# Side-chain substitutions in a minibinder against microsomal glutathione S-transferase 3

The target is microsomal glutathione S-transferase 3 from Dothideomycetidae. Its site lies mainly on helices in the C-terminal half of the chain and on the adjoining loops. The binder is a helical miniprotein of 91 residues.

Target sequence: MTSIVVPKEYGYVIAATASTFFLSFWHGLRIGSFRKQAGLGYPKAYADSSDMSAADSADKKKAMYLFNCAKRAEDNYHENHASVIAAMLIAGVQYPLTTTGLGVAWMVGRLVYAVGYTRKDKSNGEGRLAGSFFWFAQLALFGLTGWTGIKMVL

Starting binder sequence: SEEDRKLAESLESQANAAADELDQKAKDNPDSPFKEARRKHAAGLRGNISIVANGPLSDAEKALLFGLMLIFAKILLEVMDDPEVYNAHNL

Modelled complex:
């Protein structure tokens, strides 16, 4: 191949990819109210054991736990985000509609994951598992990305 | 090819059956901390199957993606019986 031609529908892939950037921004904004309730100032990223020990009520400890959950949801998003961006931009060259659909499904799962992480009625971050189905979309995107490369050399 | 079509249909059927099994395990274990997670995974799996099935993919490409989704679904069915194992996998 002497060139790579992107289909017109690649615009949907770009829009979905850009939407993942705004979802990243949303994770960061979301943390502010949790930080305020936990009473933790910058630059502290997580409430630690000394913060928990110094808390003067069960409600304050709970607020610190929920803050840690919100931060962990954001960090988990970032840990997975780079490979999903790459997979969408690569696979979308040949499969723009399927890639866009999987990207949207991924974002839905990521939203449920983050919100579930901070459920007040769950412990040990278990509420996040309601959104772990994002992995179906993520693995499908990885498979399409690998197949795109294989198909180019056949 | 006819072989690719048969494989894609078989794997799609197996992936949908895995979604049904997730729902059945949620129903059979109503006090499990994984009840809601199982239901959501079943719905999410069906949604992703539909995206792949309705997409403009070859039968071989559909078979690949259904196979990947089925493998993860099978792992979830085993792992969700033990919260310690599930949490260890950073999911």
């Amino acid at each position: 191949m002497t060139s790579i031609v992107v289909p017109k529908e690649y615009g949907y892939v770009i829009a979905a990819t850009a939407s993942t950037f705004f979802l990243s921004f949303w994770h960061g904004l979301r943390i502010g109210s949790f930080r305020k309730q936990a009473g933790l100032g910058y630059p502290k990223a997580y409430a630690d054991s000394s913060d928990m020990s110094a808390a003067d009520s069960a409600d304050k400890k709970k607020a610190m736990y929920l803050f840690n959950c919100a931060k962990r949801a954001e960090d988990n998003y970032h840990e997975n985000h780079a490979s999903v961006i790459a997979a969408m931009l690569i696979a979308g060259v040949q499969y723009p509609l399927t890639t866009t659909g999987l990207g949207v499904a991924w974002m839905v799962g990521r939203l449920v994951y983050a919100v579930g992480y901070t459920r007040k009625d769950k412990s040990n971050g278990e509420g996040r598992l309601a959104g772990s189905f994002f992995w179906f979309a993520q693995l499908a995107l990885f498979g399409l990305t690998g197949w795109t490369g294989i198909k180019m050399v056949l | 090819s006819e072989e690719d079509r048969k494989l894609a249909e078989s794997l799609e059927s197996q992936a949908n059956a895995a979604a049904d099994e997730l729902d059945q395990k949620a129903k059979d274990n109503p006090d499990s901390p994984f009840k809601e997670a199982r239901r959501k995974h079943a719905a999410g799996l069906r949604g992703n199957i539909s995206i792949v099935a309705n997409g403009p993919l070859s039968d071989a490409e559909k078979a690949l993606l259904f196979g990947l989704m089925l493998i993860f679904a099978k792992i979830l069915l085993e792992v969700m019986d033990d919260p310690e194992v599930y949490n260890a996998h950073n999911l």

All structures are predictions, and the effect of each substitution on binding is likewise computed rather than measured. Each step is compared with the reference, the best design up to that point, which is initially the starting binder.

## Step 1: methionine in place of Leu57

With methionine in place of binder Leu57, the design scores far below the reference. From its loop, leucine rests against target Tyr95 and Thr98, whereas the variant has no reliable placement. A compact, branched side chain may suit this spot better than a flexible one. Leucine stays.

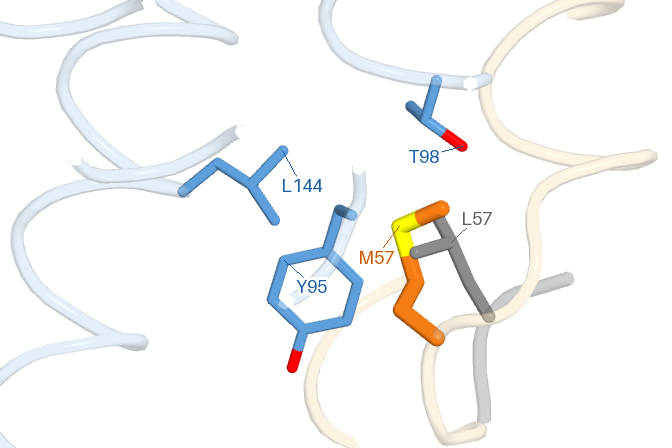
Binder Leu57 (old side chain, gray) and methionine (new, orange) are shown with target Tyr95, Thr98 and Leu144 (blue). In every panel, a dashed line is a polar contact in that particular model; a bond that most other predictions lack is treated as absent in the text.

## Step 2: serine in place of Glu61

Serine in place of Glu61, in binder helix 3, makes the modelled interaction much weaker. Glutamate packs against and hydrogen-bonds to target Tyr95 and Trp147, and forms a salt bridge with Lys151. Serine keeps only the Trp147 contacts. Binder Ala60 now also touches that tryptophan, but apparently cannot make up for the lost reach and charge. Glutamate is retained.

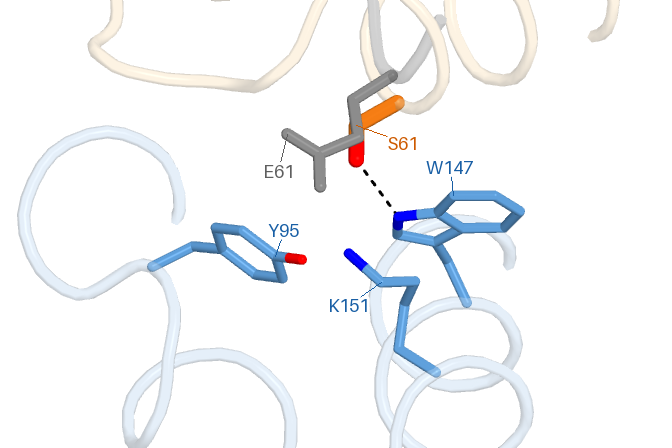
Serine replaces binder Glu61 near target Tyr95, Trp147 and Lys151.

## Step 3: lysine in place of Leu45

The modelled interface deteriorates sharply with lysine in place of Leu45, in binder helix 2. Leucine lies against target Phe136, and the variant cannot be positioned with confidence. Burying a charge beside this nonpolar ring is probably costly. The substitution is dropped.

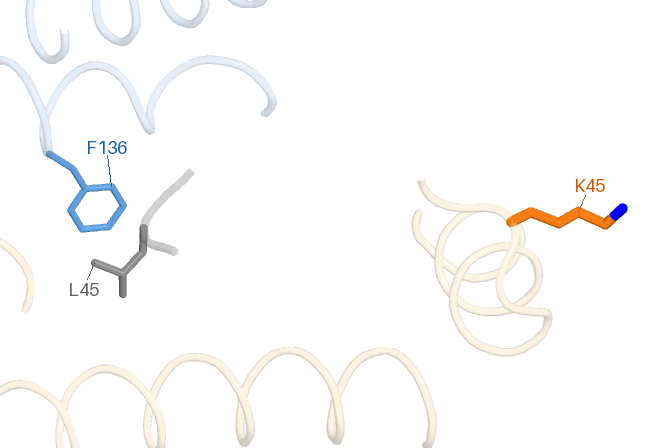
Lysine in place of binder Leu45 is overlaid on the reference pose beside target Phe136.

## Step 4: leucine in place of Ile51

Leucine in place of Ile51, also in binder helix 2, is far inferior by the score. Isoleucine meets a target helix at Gly101 and Leu102, while the variant's docking is uncertain. Since the residues are isomers, the result suggests that side-chain shape matters here beyond hydrophobicity. Isoleucine remains.

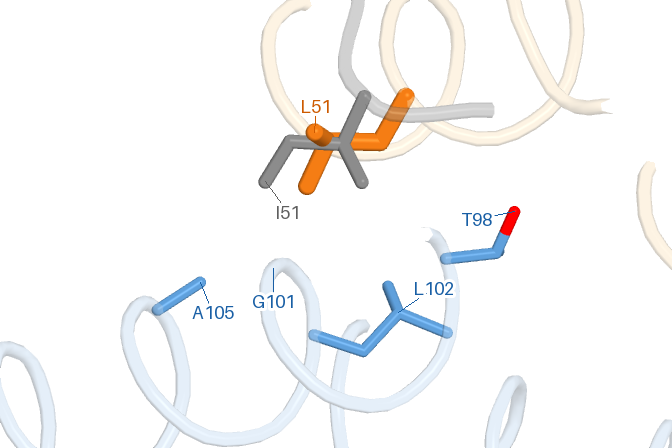
Leucine replaces binder Ile51 near target Thr98, Gly101, Leu102 and Ala105.

## Step 5: tryptophan in place of Leu45

Tryptophan in place of binder Leu45 scores below the reference. It keeps the contact with target Phe136. Elsewhere, binder Pro33 gains a backbone hydrogen bond to target Lys122, and binder Phe34 and Ala37 reach target Glu126 and Ala130, respectively. These gains do not explain the decline, though the bulky ring may fit less comfortably. The reference is unchanged.

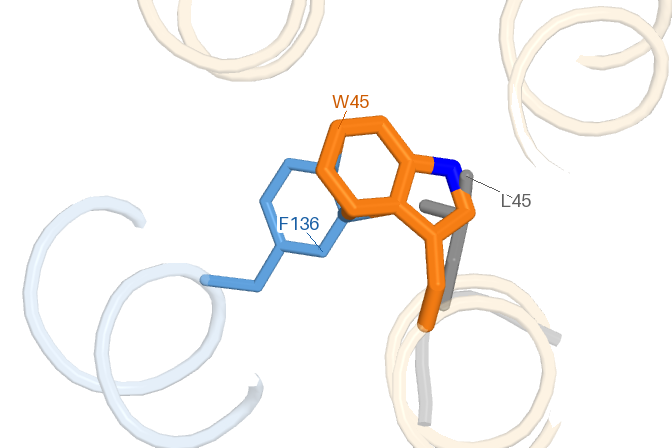
Tryptophan in place of binder Leu45 is shown with target Phe136.

## Step 6: phenylalanine in place of Leu45

With phenylalanine in place of binder Leu45, the modelled interaction gets weaker. The new ring still meets target Phe136, but binder His41 no longer does. Together with the tryptophan result, this suggests that an aliphatic side chain fits here better than an aromatic one. Leucine is kept.

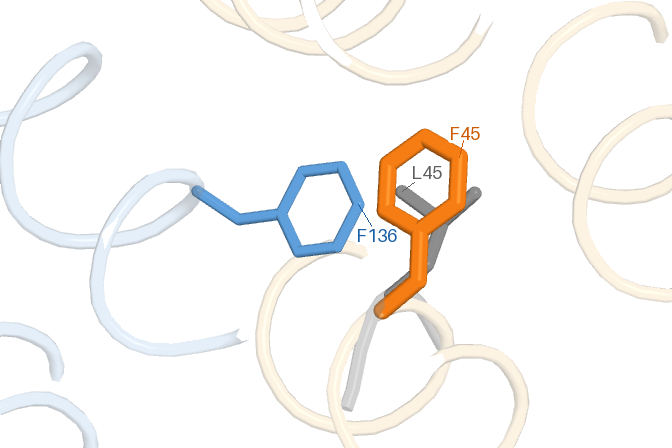
Phenylalanine replaces binder Leu45 beside target Phe136.

## Step 7: leucine in place of Glu61

Leucine in place of binder Glu61 scores far below the reference, and no dependable bound arrangement emerges. Its side chain can supply neither the hydrogen bonds to target Tyr95 and Trp147 nor the salt bridge to Lys151. As with serine, disruption of this polar network is the likely cause. Glutamate stays.

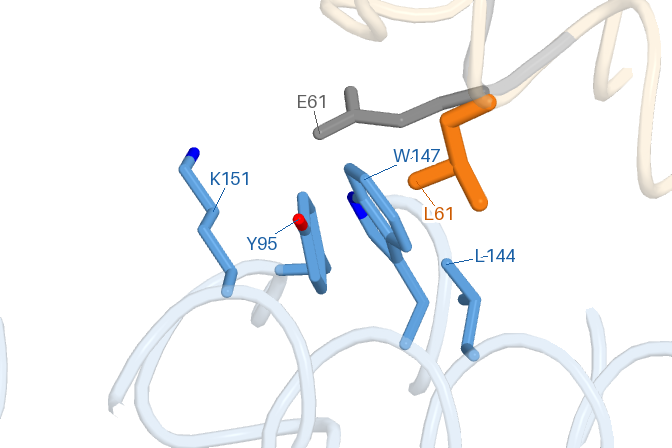
Leucine in place of binder Glu61 is overlaid on the reference pose with target Tyr95, Leu144, Trp147 and Lys151.

## Step 8: aspartate in place of Glu36

Aspartate in place of Glu36, in binder helix 2, scores about level with the reference. The shorter acid preserves the salt bridge to target Arg119 but gives up packing against Ala130, and binder Asn90 loses its hydrogen bond to target Arg72. Charge appears to matter more than length. With no clear gain, glutamate is retained.

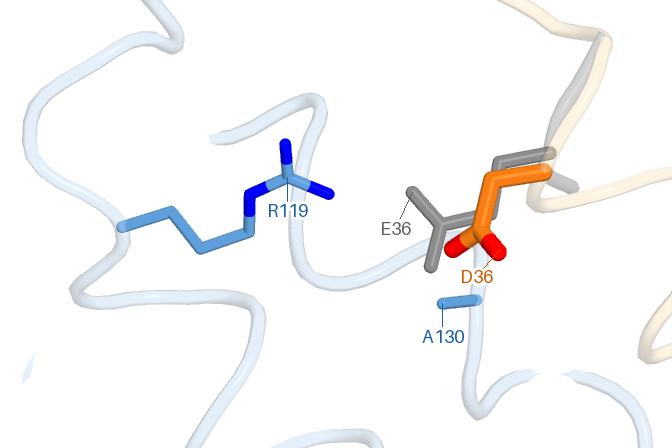
Aspartate replaces binder Glu36 near target Arg119 and Ala130.

## Step 9: tyrosine in place of Ile51

With tyrosine in place of binder Ile51, the modelled interface deteriorates greatly. Tyrosine still covers target Gly101 and Leu102, and binder Asn90 gains hydrogen bonds to target Asn76 and Glu79. However, binder Glu36 loses its salt bridge to target Arg119, and binder His41 parts from target Phe133 and Phe136. The differently shaped side chain may shift the whole binder. It is not adopted.

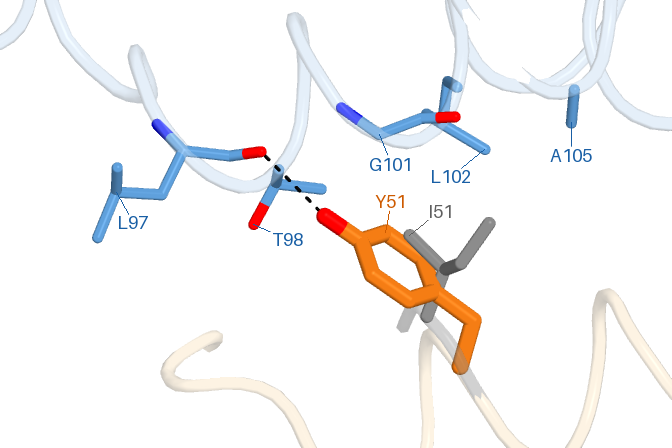
Tyrosine in place of binder Ile51 is shown with target Leu97, Thr98, Gly101, Leu102 and Ala105.

## Step 10: aspartate in place of Leu91

Aspartate in place of Leu91, at the end of the binder's C-terminal loop, is far inferior by the score. Leucine leans on target Trp135 while its backbone hydrogen-bonds to Tyr113 and Arg128. The variant's position is unresolved, perhaps because an acid cannot provide the nonpolar packing that seats this tail. Leucine remains.

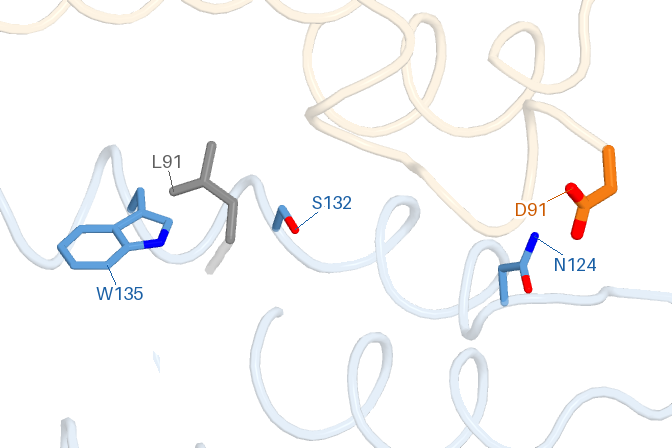
Aspartate in place of binder Leu91 is overlaid on the reference pose near target Asn124, Ser132 and Trp135.

## Step 11: tyrosine in place of Leu65

The modelled interaction becomes much weaker with tyrosine in place of Leu65, in binder helix 3. Leucine nestles against target Ala140, Gly143 and Leu144, whereas the variant yields no trustworthy complex. This close, nonpolar fit probably leaves little room for a large ring bearing a hydroxyl. The substitution is discarded.

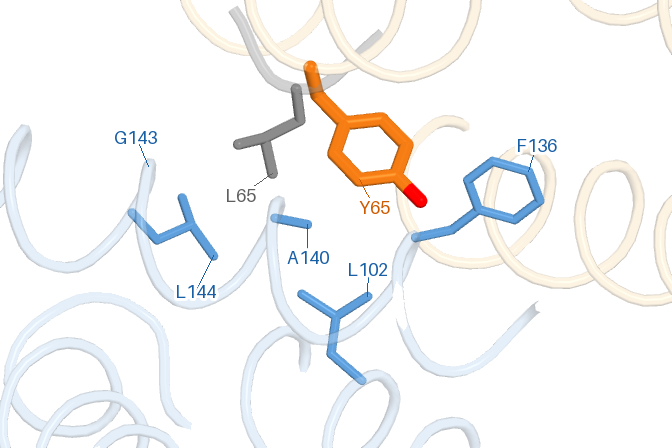
Tyrosine replaces binder Leu65 among target Leu102, Phe136, Ala140, Gly143 and Leu144.

## Step 12: lysine in place of Glu36

Lysine in place of binder Glu36 scores far below the reference. It puts a positive charge where glutamate pairs with target Arg119, and the binder is no longer placed reliably. Given that aspartate is tolerated, charge reversal is the likely cause. Glutamate is kept.

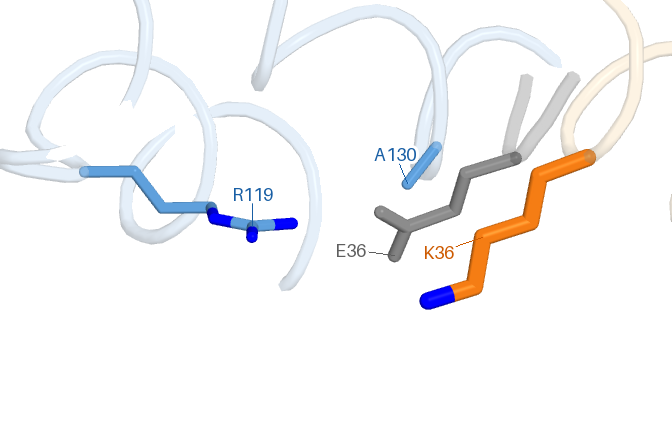
Lysine in place of binder Glu36 is shown with target Arg119 and Ala130.

## Step 13: threonine in place of Tyr86

With threonine in place of Tyr86, in binder helix 4, the design is greatly inferior by the score. Tyrosine lies against target Leu129, which threonine may be too short to reach, although the variant's geometry is too uncertain to confirm this. Tyrosine stays.

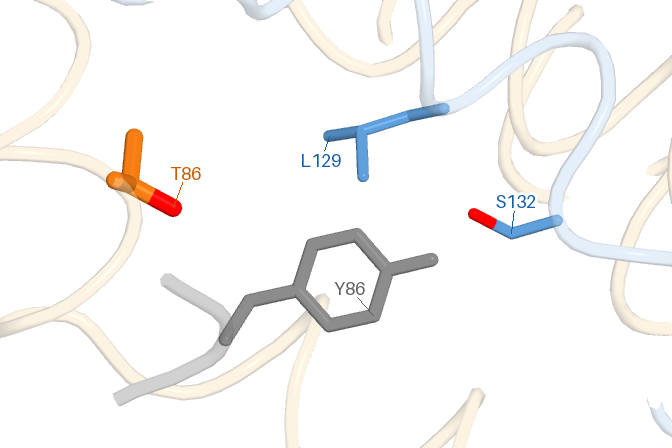
Threonine in place of binder Tyr86 is overlaid on the reference pose beside target Leu129 and Ser132.

## Step 14: methionine in place of Phe72

Methionine in place of Phe72, in binder helix 3, makes the modelled interaction much stronger. Both residues contact target Trp135, Phe136 and Leu139, but flexible methionine may settle among them more easily than a rigid ring.

Elsewhere, the backbone of binder Pro33 gains a hydrogen bond to target Lys122, and binder Lys40 reaches target Val112. Binder His41 leaves target Phe136 and hydrogen-bonds to the backbone of target Leu129. These changes suggest a reseating of the binder. The variant becomes the reference.

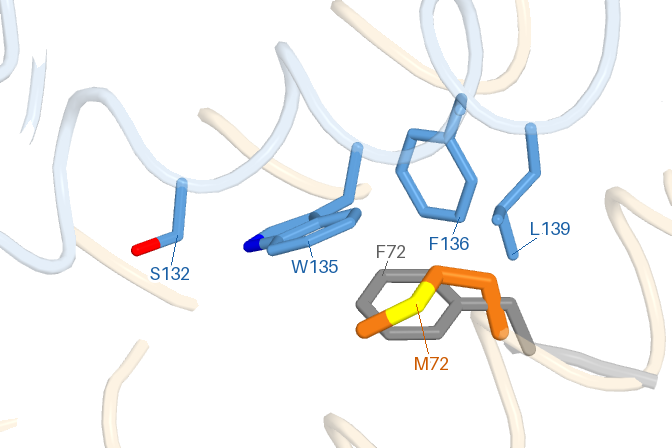
Methionine replaces binder Phe72 near target Ser132, Trp135, Phe136 and Leu139.

## Step 15: isoleucine in place of Phe34

Isoleucine in place of Phe34, in a binder loop, scores below the new reference. There, phenylalanine spans target Glu126 and Leu129, whereas isoleucine only grazes Leu129. The reduced coverage plausibly accounts for the decline. Phenylalanine is retained.

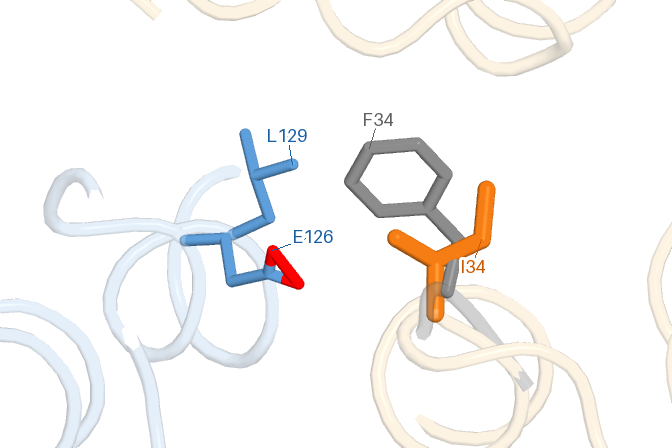
Isoleucine in place of binder Phe34 is shown with target Glu126 and Leu129.

## Step 16: asparagine in place of His41

With asparagine in place of His41, in binder helix 2, the modelled interface improves. Asparagine keeps histidine's hydrogen bond to the backbone of target Leu129 and its packing against Phe133. It adds a hydrogen bond to the Phe133 backbone and a contact with Ser132.

Binder Pro33, Ala37 and Leu76 also gain contacts with target Glu126, Ala130 and Ser132, respectively. Binder Lys40 loses touch with target Val112 and Phe133, as does binder Leu57 with target Thr98. The small amide's fit to the target backbone may outweigh these losses. The substitution is carried forward.

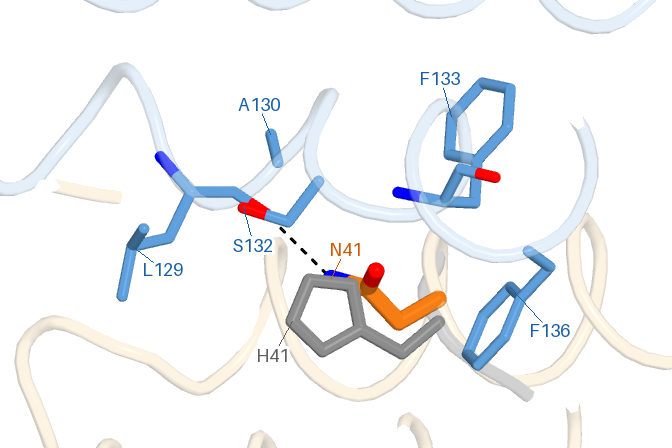
Asparagine replaces binder His41 near target Leu129, Ala130, Ser132, Phe133 and Phe136.

## The design with Met72 and Asn41

The best design overall carries methionine in place of Phe72 and asparagine in place of His41. It scores far above the starting binder, and its interface is predicted with confidence.

Final binder sequence: SEEDRKLAESLESQANAAADELDQKAKDNPDSPFKEARRKNAAGLRGNISIVANGPLSDAEKALLFGLMLIMAKILLEVMDDPEVYNAHNL

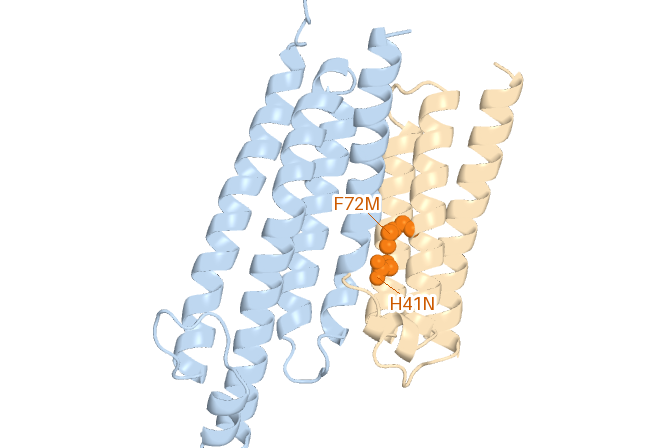
The final complex shows the target in pale blue and the binder in pale orange, with binder Asn41 and Met72 as orange spheres.

## What the predictions favor

Around target Trp135, Phe136 and Leu139, the predictions favor nonpolar, nonaromatic binder side chains: methionine at position 72 and leucine at 45. They also favor isoleucine at 51 and leucine at 65, where the binder meets glycine-containing faces of target helices. Aromatic residues are preferred at binder positions 34 and 86, beside target Leu129, and in the final model Tyr86 also hydrogen-bonds to the target's loop backbone and Arg128. Binder Leu57 and Leu91 supply packing against target Tyr95 and Trp135, respectively.

The favored polar groups are an acid at binder position 36 for target Arg119, glutamate at 61 for target Tyr95, Trp147 and Lys151, and a small amide at 41 for the target backbone.

In the binder, the predictions disfavor lysine at 36 or 45, aspartate at 91, aromatic rings at 45, 51 or 65, and smaller side chains at 34, 61 or 86. Even conservative exchanges at 51 and 57 score far lower, so matching hydrophobicity without matching shape appears insufficient.